Client: The target is the class Ib ribonucleoside-diphosphate reductase assembly flavoprotein NrdI: MSRQTPVYYYSSASGLVRSFAERLDRPVLDLSVRDVRQSEADGPWVLLTPSYKTGNEANDTIPEAVRRFLRSPVNRRRMVGVMGSGNRNFGRYYQHAARDIAARSGRPVLFEFEIAGTPWDVEECRRVLEDLDVALAAGHHPAA

The starting binder is an antibody Fv: VH: EVTLKESGPALVKPTQTLTLTCTFSGFPFNTNGGSIGWIRQPPGKALEWLANIDYEDDKYYNPSLKNRLTISKDTSKNQVVLTMTNMDPVDTATYYCARIRRVPGLVWGQGTMVTVSS VL: DIQMTQSPSSLSASVGDRVTITCLASEDIKKSLAWYQQKPGKAPKLLIYAAFILKSGVPSRFSGSGSGTDYTLTISSLQPEDFATYYCQQGYGNLLTFGGGTKVEIK

Predicted starting complex, target first:
């Protein structure tokens, strides 16, 4: 049985991203928890992050907890994909954090969903993550 | 199970307008559902994207065909409609409806062959 | 508009051969690339997405790699059922574009 790639996530006080993550049926780690944020991933991992719109278009929309976790060169090297939660009312900022992190790291966006996602979104995301587990077990990696 | 079914005429005369309807099921067509679009393939030739539309009614068209294409939706019927004006024999192709997401990619309908001849 | 240049346009190969097909994007597509297999009279079938992830049910002899503008589909040991036309497709921008296709034929 191949390793299940863990999902490290950030969720605001609303808990919408946490609700999605907890339904993925695999290891999920909450970046709002200091011990998680300060740890090093022990292998390949996937980021799940919300985007936030600010009143200033130049502002960075990446959550601070995510930024702090990515300060580790080990964590950056071991990240194999990014997933995003967005809100359609953000217009051009829809999924901005996930897409920006993916672009900067050279890693793919693996899944996107709105707000808390639907049960259908959870099921589709699980299938993408299962496909990823198979690819990683076969030695395929986005950085290679 | 995601399904998409194309419907419309099999034969169109030059200069006429083609109207194709895609009826889909098996996924929620909402902000998270991705978009629905159209791709065509002339016999023996490459795939060519035509247009797509999302739940928020944002529309995207192939720039080389934009003057001839209109895409619309009726979410109450789970339908997306493509209209292509001024048909010509070079437009003879199989027309596919597809569900479009960045990941994992496209889910295709079976396609419908449209022949343009007098 | 992101152009996809696929090569070769056709190739002849024998069962058991290793086959390599390439796609070049006109700009960085951030691994937002899919590969499709199409047999005559059928709709395209998704093989690989996100450049390297094999769709469930696709044989392990298929693999994808690449980054930036350069992407490759490899069939490690060609089988009789793999004779088909292959297309790459980028989904990074708002406009979808396909490669011109590669027809893999029996030698």
């Amino acid at each position: 049985m191949s390793r299940q790639t863990p999902v490290y996530y950030y969720s605001s006080a609303s808990g919408l991203v946490r609700s999605f993550a907890e339904r993925l049926d695999r290891p999920v780690l909450d970046l709002s928890v200091r011990d998680v944020r300060q740890s090093e991933a022990d292998g390949p991992w996937v980021l799940l992050t919300p985007s936030y719109k600010t009143g200033n278009e130049a502002n960075d929309t990446i959550p601070e907890a995510v930024r702090r976790f990515l300060r580790s060169p080990v964590n950056r090297r071991r990240m194999v994909g990014v997933m995003g939660s967005g809100n359609r009312n953000f217009g051009r900022y829809y999924q901005h954090a996930a897409r920006d992190i993916a672009a900067r790291s050279g890693r793919p966006v693996l899944f996107e969903f709105e707000i808390a996602g639907t049960p259908w979104d959870v099921e589709e995301c699980r299938r993408v993550l299962e496909d990823l587990d198979v690819a990683l077990a076969a030695g395929h990696h986005p950085a290679a | 199970e995601v399904t998409l079914k194309e419907s419309g005429p099999a034969l169109v005369k030059p200069t006429q307008t083609l109207t194709l309807t895609c009826t889909f099921s098996g996924f929620p067509f909402n902000t998270n559902g991705g978009s629905i679009g159209w791709i065509r393939q002339p016999p023996g030739k490459a795939l060519e994207w035509l247009a797509n539309i999302d739940y928020e009614d944002d529309k995207y068209y192939n720039p080389s065909l934009k003057n001839r294409l209109t895409i619309s939706k009726d979410t109450s019927k789970n339908q997306v409609v493509l209209t292509m004006t001024n048909m010509d024999p070079v437009d003879t192709a199989t027309y596919y409806c597809a569900r479009i997401r960045r990941v994992p990619g496209l889910v295709w309908g079976q396609g419908t062959m449209v022949t343009v001849s007098s | 508009d992101i152009q996809m240049t696929q090569s070769p346009s056709s190739l002849s190969a024998s069962v058991g051969d290793r086959v390599t097909i390439t796609c070049l994007a006109s700009e960085d597509i951030k691994k937002s690339l899919a590969w499709y297999q199409q047999k005559p009279g059928k709709a395209p079938k998704l093989l690989i997405y996100a450049a390297f992830i094999l769709k469930s049910g696709v044989p392990s002899r298929f693999s994808g790699s690449g980054s930036g503008t350069d992407y490759t589909l490899t069939i490690s040991s060609l089988q009789p059922e793999d004779f088909a036309t292959y297309y790459c497709q980028q989904g990074y921008g708002n406009l979808l574009t396909f490669g011109g296709g590669t027809k893999v034929e029996i030698k």

Where does it sit?

Consultant: I mark binder residues H: or L: for the heavy or light chain and leave target residues unprefixed, numbering each chain sequentially. The first heavy loop meets Arg88, Glu114 and Trp120, while the third pairs arginines with Asp121 and Glu124. The light chain covers Pro108, the helix bearing Val128, Asp131 and Leu132, and the loop around Pro142. Every structure here, and every gain, loss or unchanged result, is a computational estimate rather than a measurement.

Client: With the start as the reference, what does L: serine 32 to tyrosine do?

Consultant: L:Ser32, in the first light loop, has no lasting contact with the target. The edit is predicted to stabilize the complex, and this mutant becomes the reference. Tyrosine rests against Val109, probably reaching a nonpolar surface that serine cannot, although H:Arg101 loses its bonds to Asp121 and the Glu112 backbone.

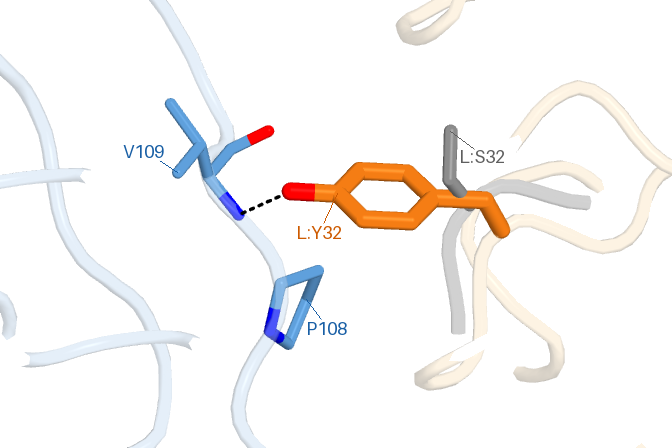
L: serine 32 to tyrosine near Pro108 and Val109, with the old side chain gray, the new one orange and target residues blue. In every panel, a dashed line is a polar contact in that particular model; some don't hold up in repeat predictions, and the text doesn't count them.

Client: What about L: tyrosine 32 to arginine with L: lysine 55 to isoleucine?

Consultant: The tyrosine lies on Val109, and the lysine, in the second light loop, only grazes Asp131. Predicted affinity is much lower. L:Arg32 keeps the Val109 contact and forms a salt bridge with Glu112, but approaches the target's Arg99. L:Ile55 still grazes Asp131, while L:Ser56 loses its backbone bond there. Charge repulsion is plausible, though this pair cannot separate the edits.

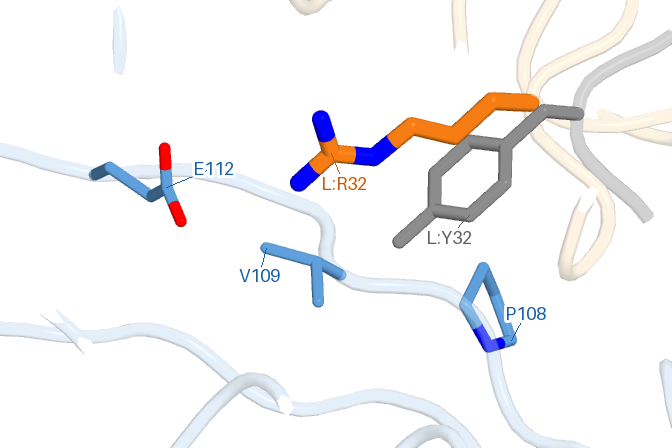
L: tyrosine 32 to arginine, with Pro108, Val109 and Glu112.

Client: And L: lysine 30 to serine?

Consultant: This lysine in the first light loop just brushes Ala103 and Pro108. Predicted affinity is higher, so the edit joins the reference. Serine makes the same faint contacts, which leaves the gain without a clear structural explanation.

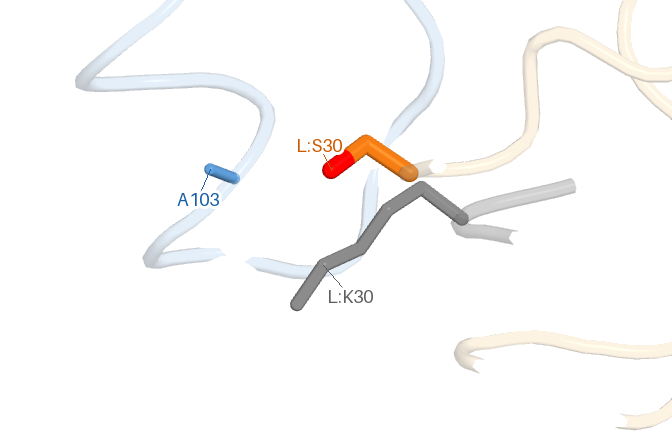
L: lysine 30 to serine beside Ala103.

Client: How does H: asparagine 30 to arginine fare?

Consultant: H:Asn30 sits in the first heavy loop without a steady partner on the target. Predicted affinity is about the same, and the reference stays, as it does after any tie. Arginine finds no partner either, which may explain the tolerance, even though nearby H:Asn32 loses hydrogen bonds to Glu114 and Asp121.

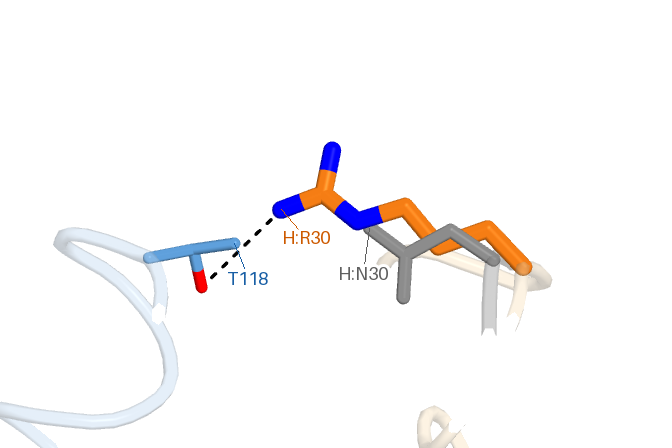
H: asparagine 30 to arginine, with Thr118.

Client: What happens with L: lysine 31 to glycine plus L: glycine 93 to serine?

Consultant: L:Lys31 hydrogen-bonds to the backbones of Gly106 and Pro142 and lies against Pro108 and Pro142. L:Gly93, in the third light loop, makes no steady contact. The pair is predicted to leave stability essentially unchanged. L:Gly31 merely skims Pro108 and L:Ser93 stays unengaged, but H:Asp54 and H:Asp58 gain salt bridges to Arg88, and L:Tyr32 bonds to Glu112. These may offset the lysine's lost contacts.

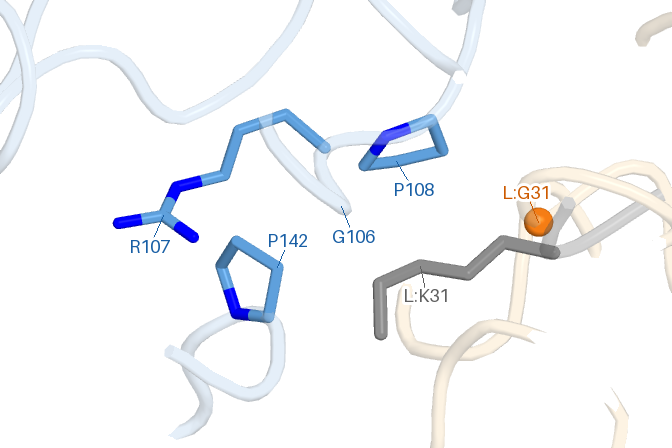
L: lysine 31 to glycine, with Gly106, Arg107, Pro108 and Pro142.

Client: What about L: tyrosine 32 to phenylalanine?

Consultant: This removes the hydroxyl from the ring that meets Val109. Predicted affinity hardly moves, so tyrosine stays. Phenylalanine covers Val109 too, suggesting that the ring matters more than its hydroxyl.

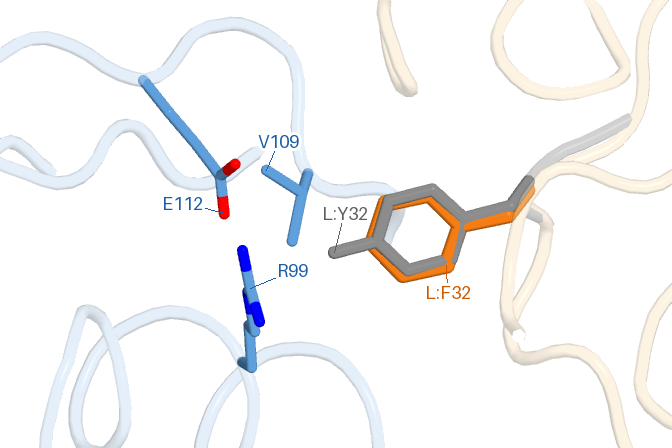
L: tyrosine 32 to phenylalanine, with the target's Arg99, Val109 and Glu112.

Client: And L: tyrosine 32 to arginine by itself?

Consultant: The ring on Val109 is now the only thing replaced. The edit is predicted to destabilize the complex greatly. Arginine still reaches Val109, but again brings positive charge near the target's Arg99, so repulsion is a likely cause. This edit alone could account for the earlier double mutant's loss.

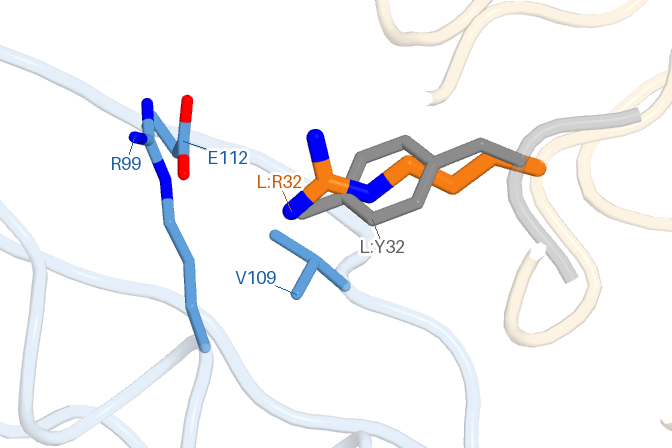
L: tyrosine 32 to arginine, with the target's Arg99, Val109 and Glu112.

Client: How about L: phenylalanine 52 to glycine with L: serine 56 to threonine?

Consultant: Both are in the second light loop. L:Phe52 spreads across Pro108, Leu132, Ala135 and His140 through Pro142, while the L:Ser56 backbone bonds to Asp131. Predicted affinity is roughly level with the reference. Glycine gives up the ring's contacts, but threonine keeps the backbone bond and adds another hydrogen bond to Asp131, and H:Arg101 regains its bonds to Glu112 and Asp121. Compensation is possible, though neither edit is isolated.

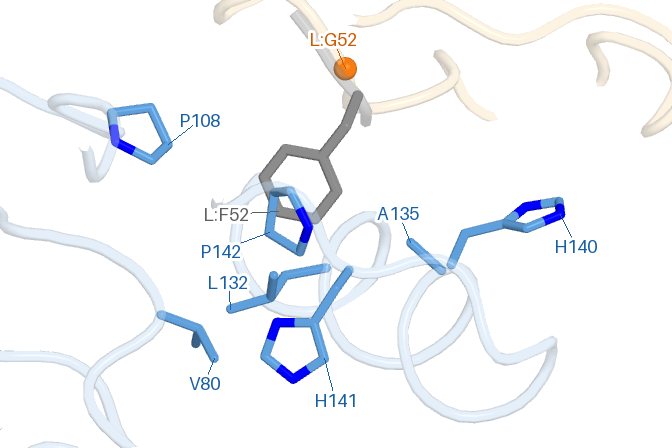
L: phenylalanine 52 to glycine, with Pro108, Leu132, Ala135 and His140 through Pro142.

Client: What does L: isoleucine 53 to aspartate do?

Consultant: L:Ile53 presses against Asp131 and Leu132 on the helix. Predicted affinity is far lower. The mutant cannot be placed reliably on the target, so its contacts are unknown. One plausible reason is that aspartate removes nonpolar packing and puts negative charge beside Asp131.

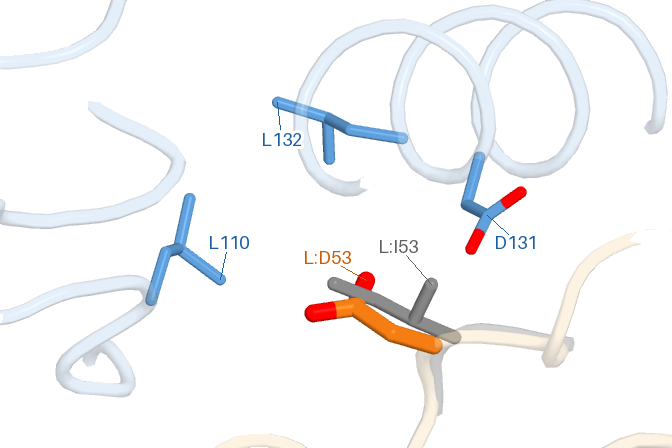
L: isoleucine 53 to aspartate, laid onto the reference pose, with Leu110, Asp131 and Leu132.

Client: And L: phenylalanine 52 to valine?

Consultant: That is the ring spanning Pro108, the helix and the Pro142 loop. The edit is predicted to destabilize the complex. Valine retains only Pro142, so lost packing may contribute. Size alone cannot be the whole explanation, since glycine is tolerated here when accompanied by L:Thr56.

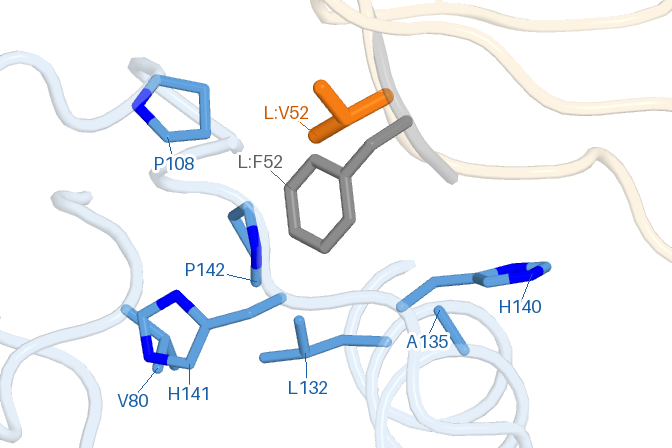
L: phenylalanine 52 to valine, with Pro108, Leu132, Ala135 and His140 through Pro142.

Client: What about L: lysine 55 to alanine?

Consultant: The lysine has only a glancing contact with Asp131. The predicted effect is neutral. Alanine is just as peripheral and other contacts hold, so the long side chain probably contributes little.

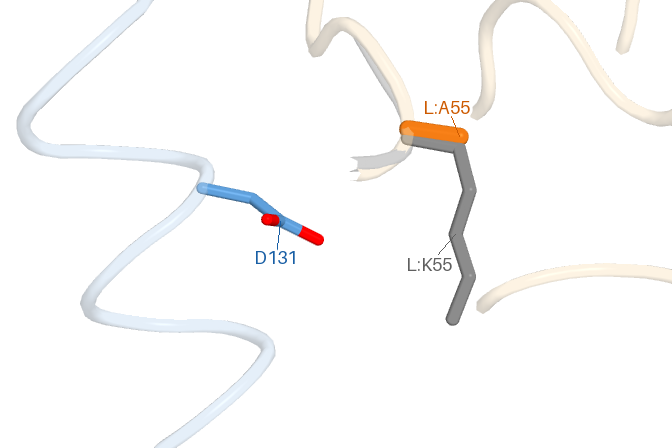
L: lysine 55 to alanine beside Asp131.

Client: How does H: glycine 34 to isoleucine fare with H: aspartate 54 to glycine?

Consultant: They lie in the first and second heavy loops, and neither steadily touches the target in the reference. Together the edits are predicted to stabilize the complex, and both enter the reference. Neither new residue makes steady contact, but H:Asn32 trades its bonds to Asp121 and the Glu114 backbone for new bonds to Glu114 and packing against Arg88. That suggests an indirect effect on loop shape, which cannot be credited to either edit alone.

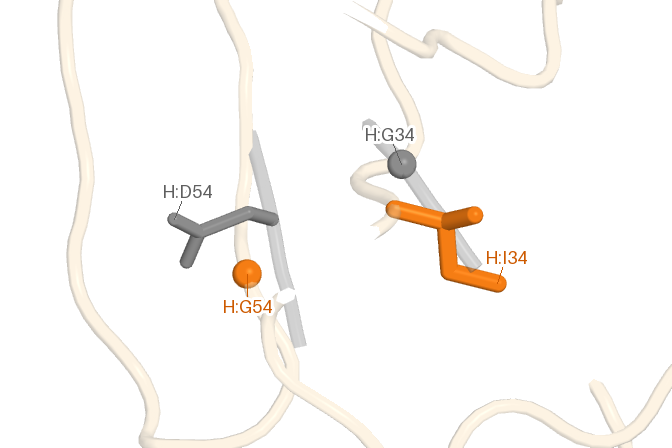
H: glycine 34 to isoleucine and H: aspartate 54 to glycine, with no target residue close enough to draw.

Client: What happens with L: isoleucine 53 to histidine?

Consultant: The isoleucine sits against Asp131 and Leu132. This edit is predicted to destabilize the complex severely. Histidine touches Leu110 and Leu132, while neighboring L:Phe52 loses Leu132, His140 and His141. Taken with the aspartate mutant, this suggests that the spot suits an aliphatic side chain better than a polar one.

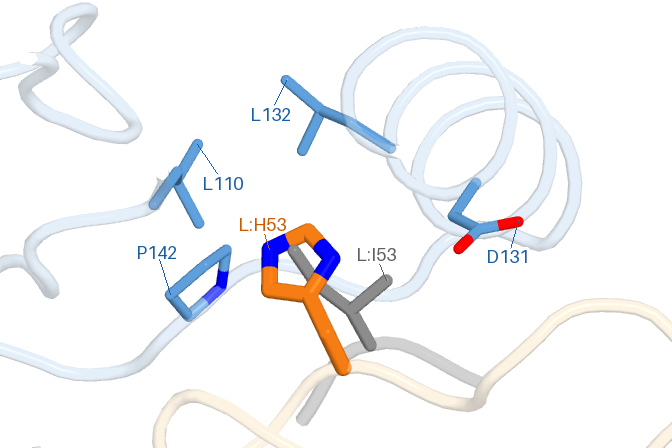
L: isoleucine 53 to histidine, with Leu110, Asp131, Leu132 and Pro142.

Client: And L: lysine 31 to methionine?

Consultant: In this reference, the lysine bonds to the Gly106 and Pro142 backbones and leans on Pro108. Predicted affinity is lower. Methionine lies against Arg107, Pro108 and Pro142 but cannot donate those hydrogen bonds, and H:Val103 loses contact with Phe111. The missing bonds may matter here, whereas the earlier glycine double mutant gains other contacts that could cover their loss.

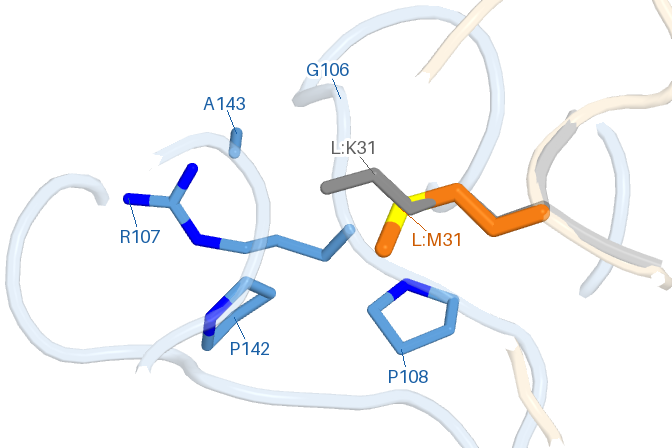
L: lysine 31 to methionine, with Gly106, Arg107, Pro108 and Pro142.

Client: What does H: asparagine 32 to serine do?

Consultant: H:Asn32 nestles against Arg88 and Glu114, bonding to Glu114 through its side chain and to Tyr94 and Glu114 through its backbone. Predicted affinity is little changed. Serine drops the Tyr94 bond but keeps the Arg88 contact and the Glu114 bonds, so a smaller polar residue seems sufficient.

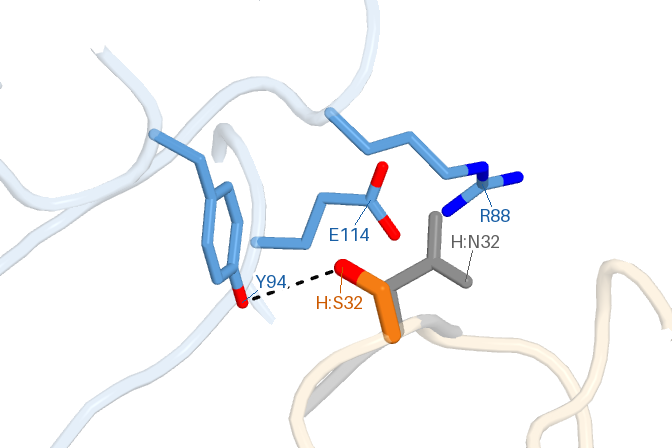
H: asparagine 32 to serine, with Arg88, Tyr94 and Glu114.

Client: How about H: glycine 33 to valine?

Consultant: This glycine lightly brushes Tyr94 and Glu112. The complex is predicted to be about as stable as the reference. Valine adds packing against Glu112 and Phe113, so there appears to be room for it, but the contacts do not explain why no gain follows.

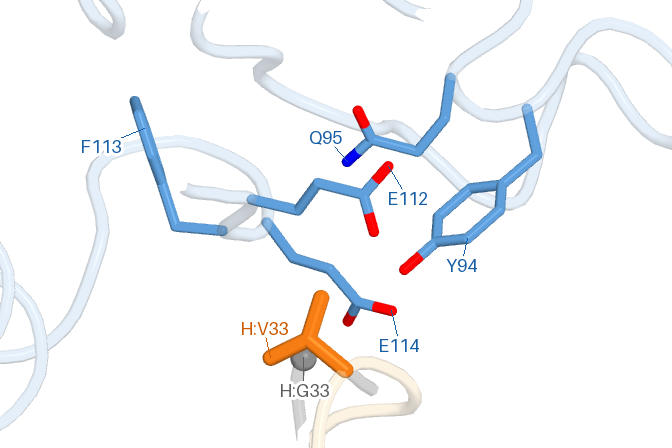
H: glycine 33 to valine, with Tyr94, Glu112, Phe113 and Glu114.

Client: And L: serine 56 to arginine?

Consultant: The serine bonds to Asp131 through its backbone. Predicted affinity stays much the same. Arginine preserves that bond and adds a salt bridge to Glu130, whose benefit may be canceled by the cost of shedding water and fixing a flexible side chain.

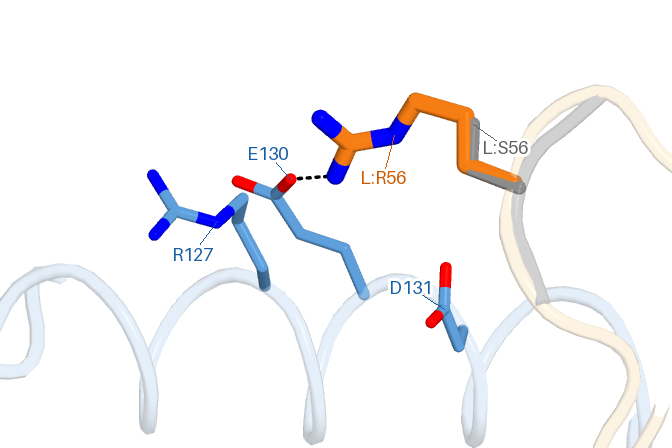
L: serine 56 to arginine, with Arg127, Glu130 and Asp131.

Client: Which design comes out best overall?

Consultant: It carries L: serine 32 to tyrosine, L: lysine 30 to serine, H: glycine 34 to isoleucine and H: aspartate 54 to glycine. Its predicted affinity is far higher than the start's, and its interface is modelled with confidence.

Its sequence is: VH: EVTLKESGPALVKPTQTLTLTCTFSGFPFNTNGISIGWIRQPPGKALEWLANIGYEDDKYYNPSLKNRLTISKDTSKNQVVLTMTNMDPVDTATYYCARIRRVPGLVWGQGTMVTVSS VL: DIQMTQSPSSLSASVGDRVTITCLASEDISKYLAWYQQKPGKAPKLLIYAAFILKSGVPSRFSGSGSGTDYTLTISSLQPEDFATYYCQQGYGNLLTFGGGTKVEIK

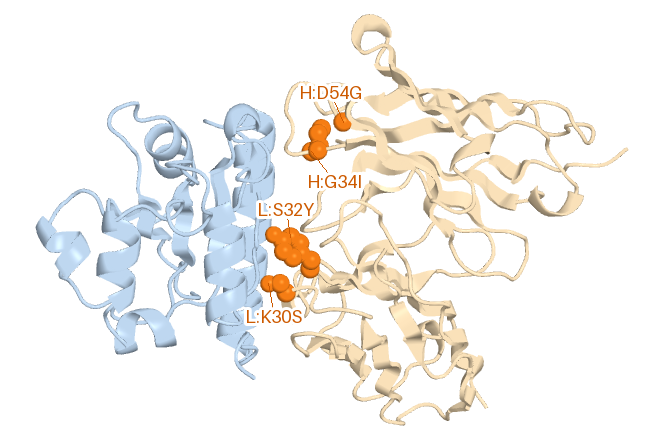
The whole final complex, with the target pale blue, the binder pale orange and side chains that differ from the start as orange spheres.

Client: So what does this target want from a binder?

Consultant: The predictions favor an uncharged aromatic ring at L:32 against Val109, and an aliphatic side chain such as isoleucine at L:53 against Leu132. They prefer phenylalanine to valine at L:52, and a lysine that bonds to the target backbone over methionine at L:31, although glycine is tolerated at each within a double mutant. They also favor L:Ser30 and the pairing of H:Ile34 with H:Gly54, none of which makes much direct contact.

A small polar residue at H:32 suits Glu114. The modelled interface also rests on H:Arg99 and H:Arg101 facing the acidic patch of Asp121 and Glu124, H:Val103 on Val109 through Phe111, and L:Tyr49 on Val128 and Asp131, though no mutant tests these positions.

Above all, the predictions argue against arginine at L:32, close to the target's Arg99, and against aspartate or histidine at L:53.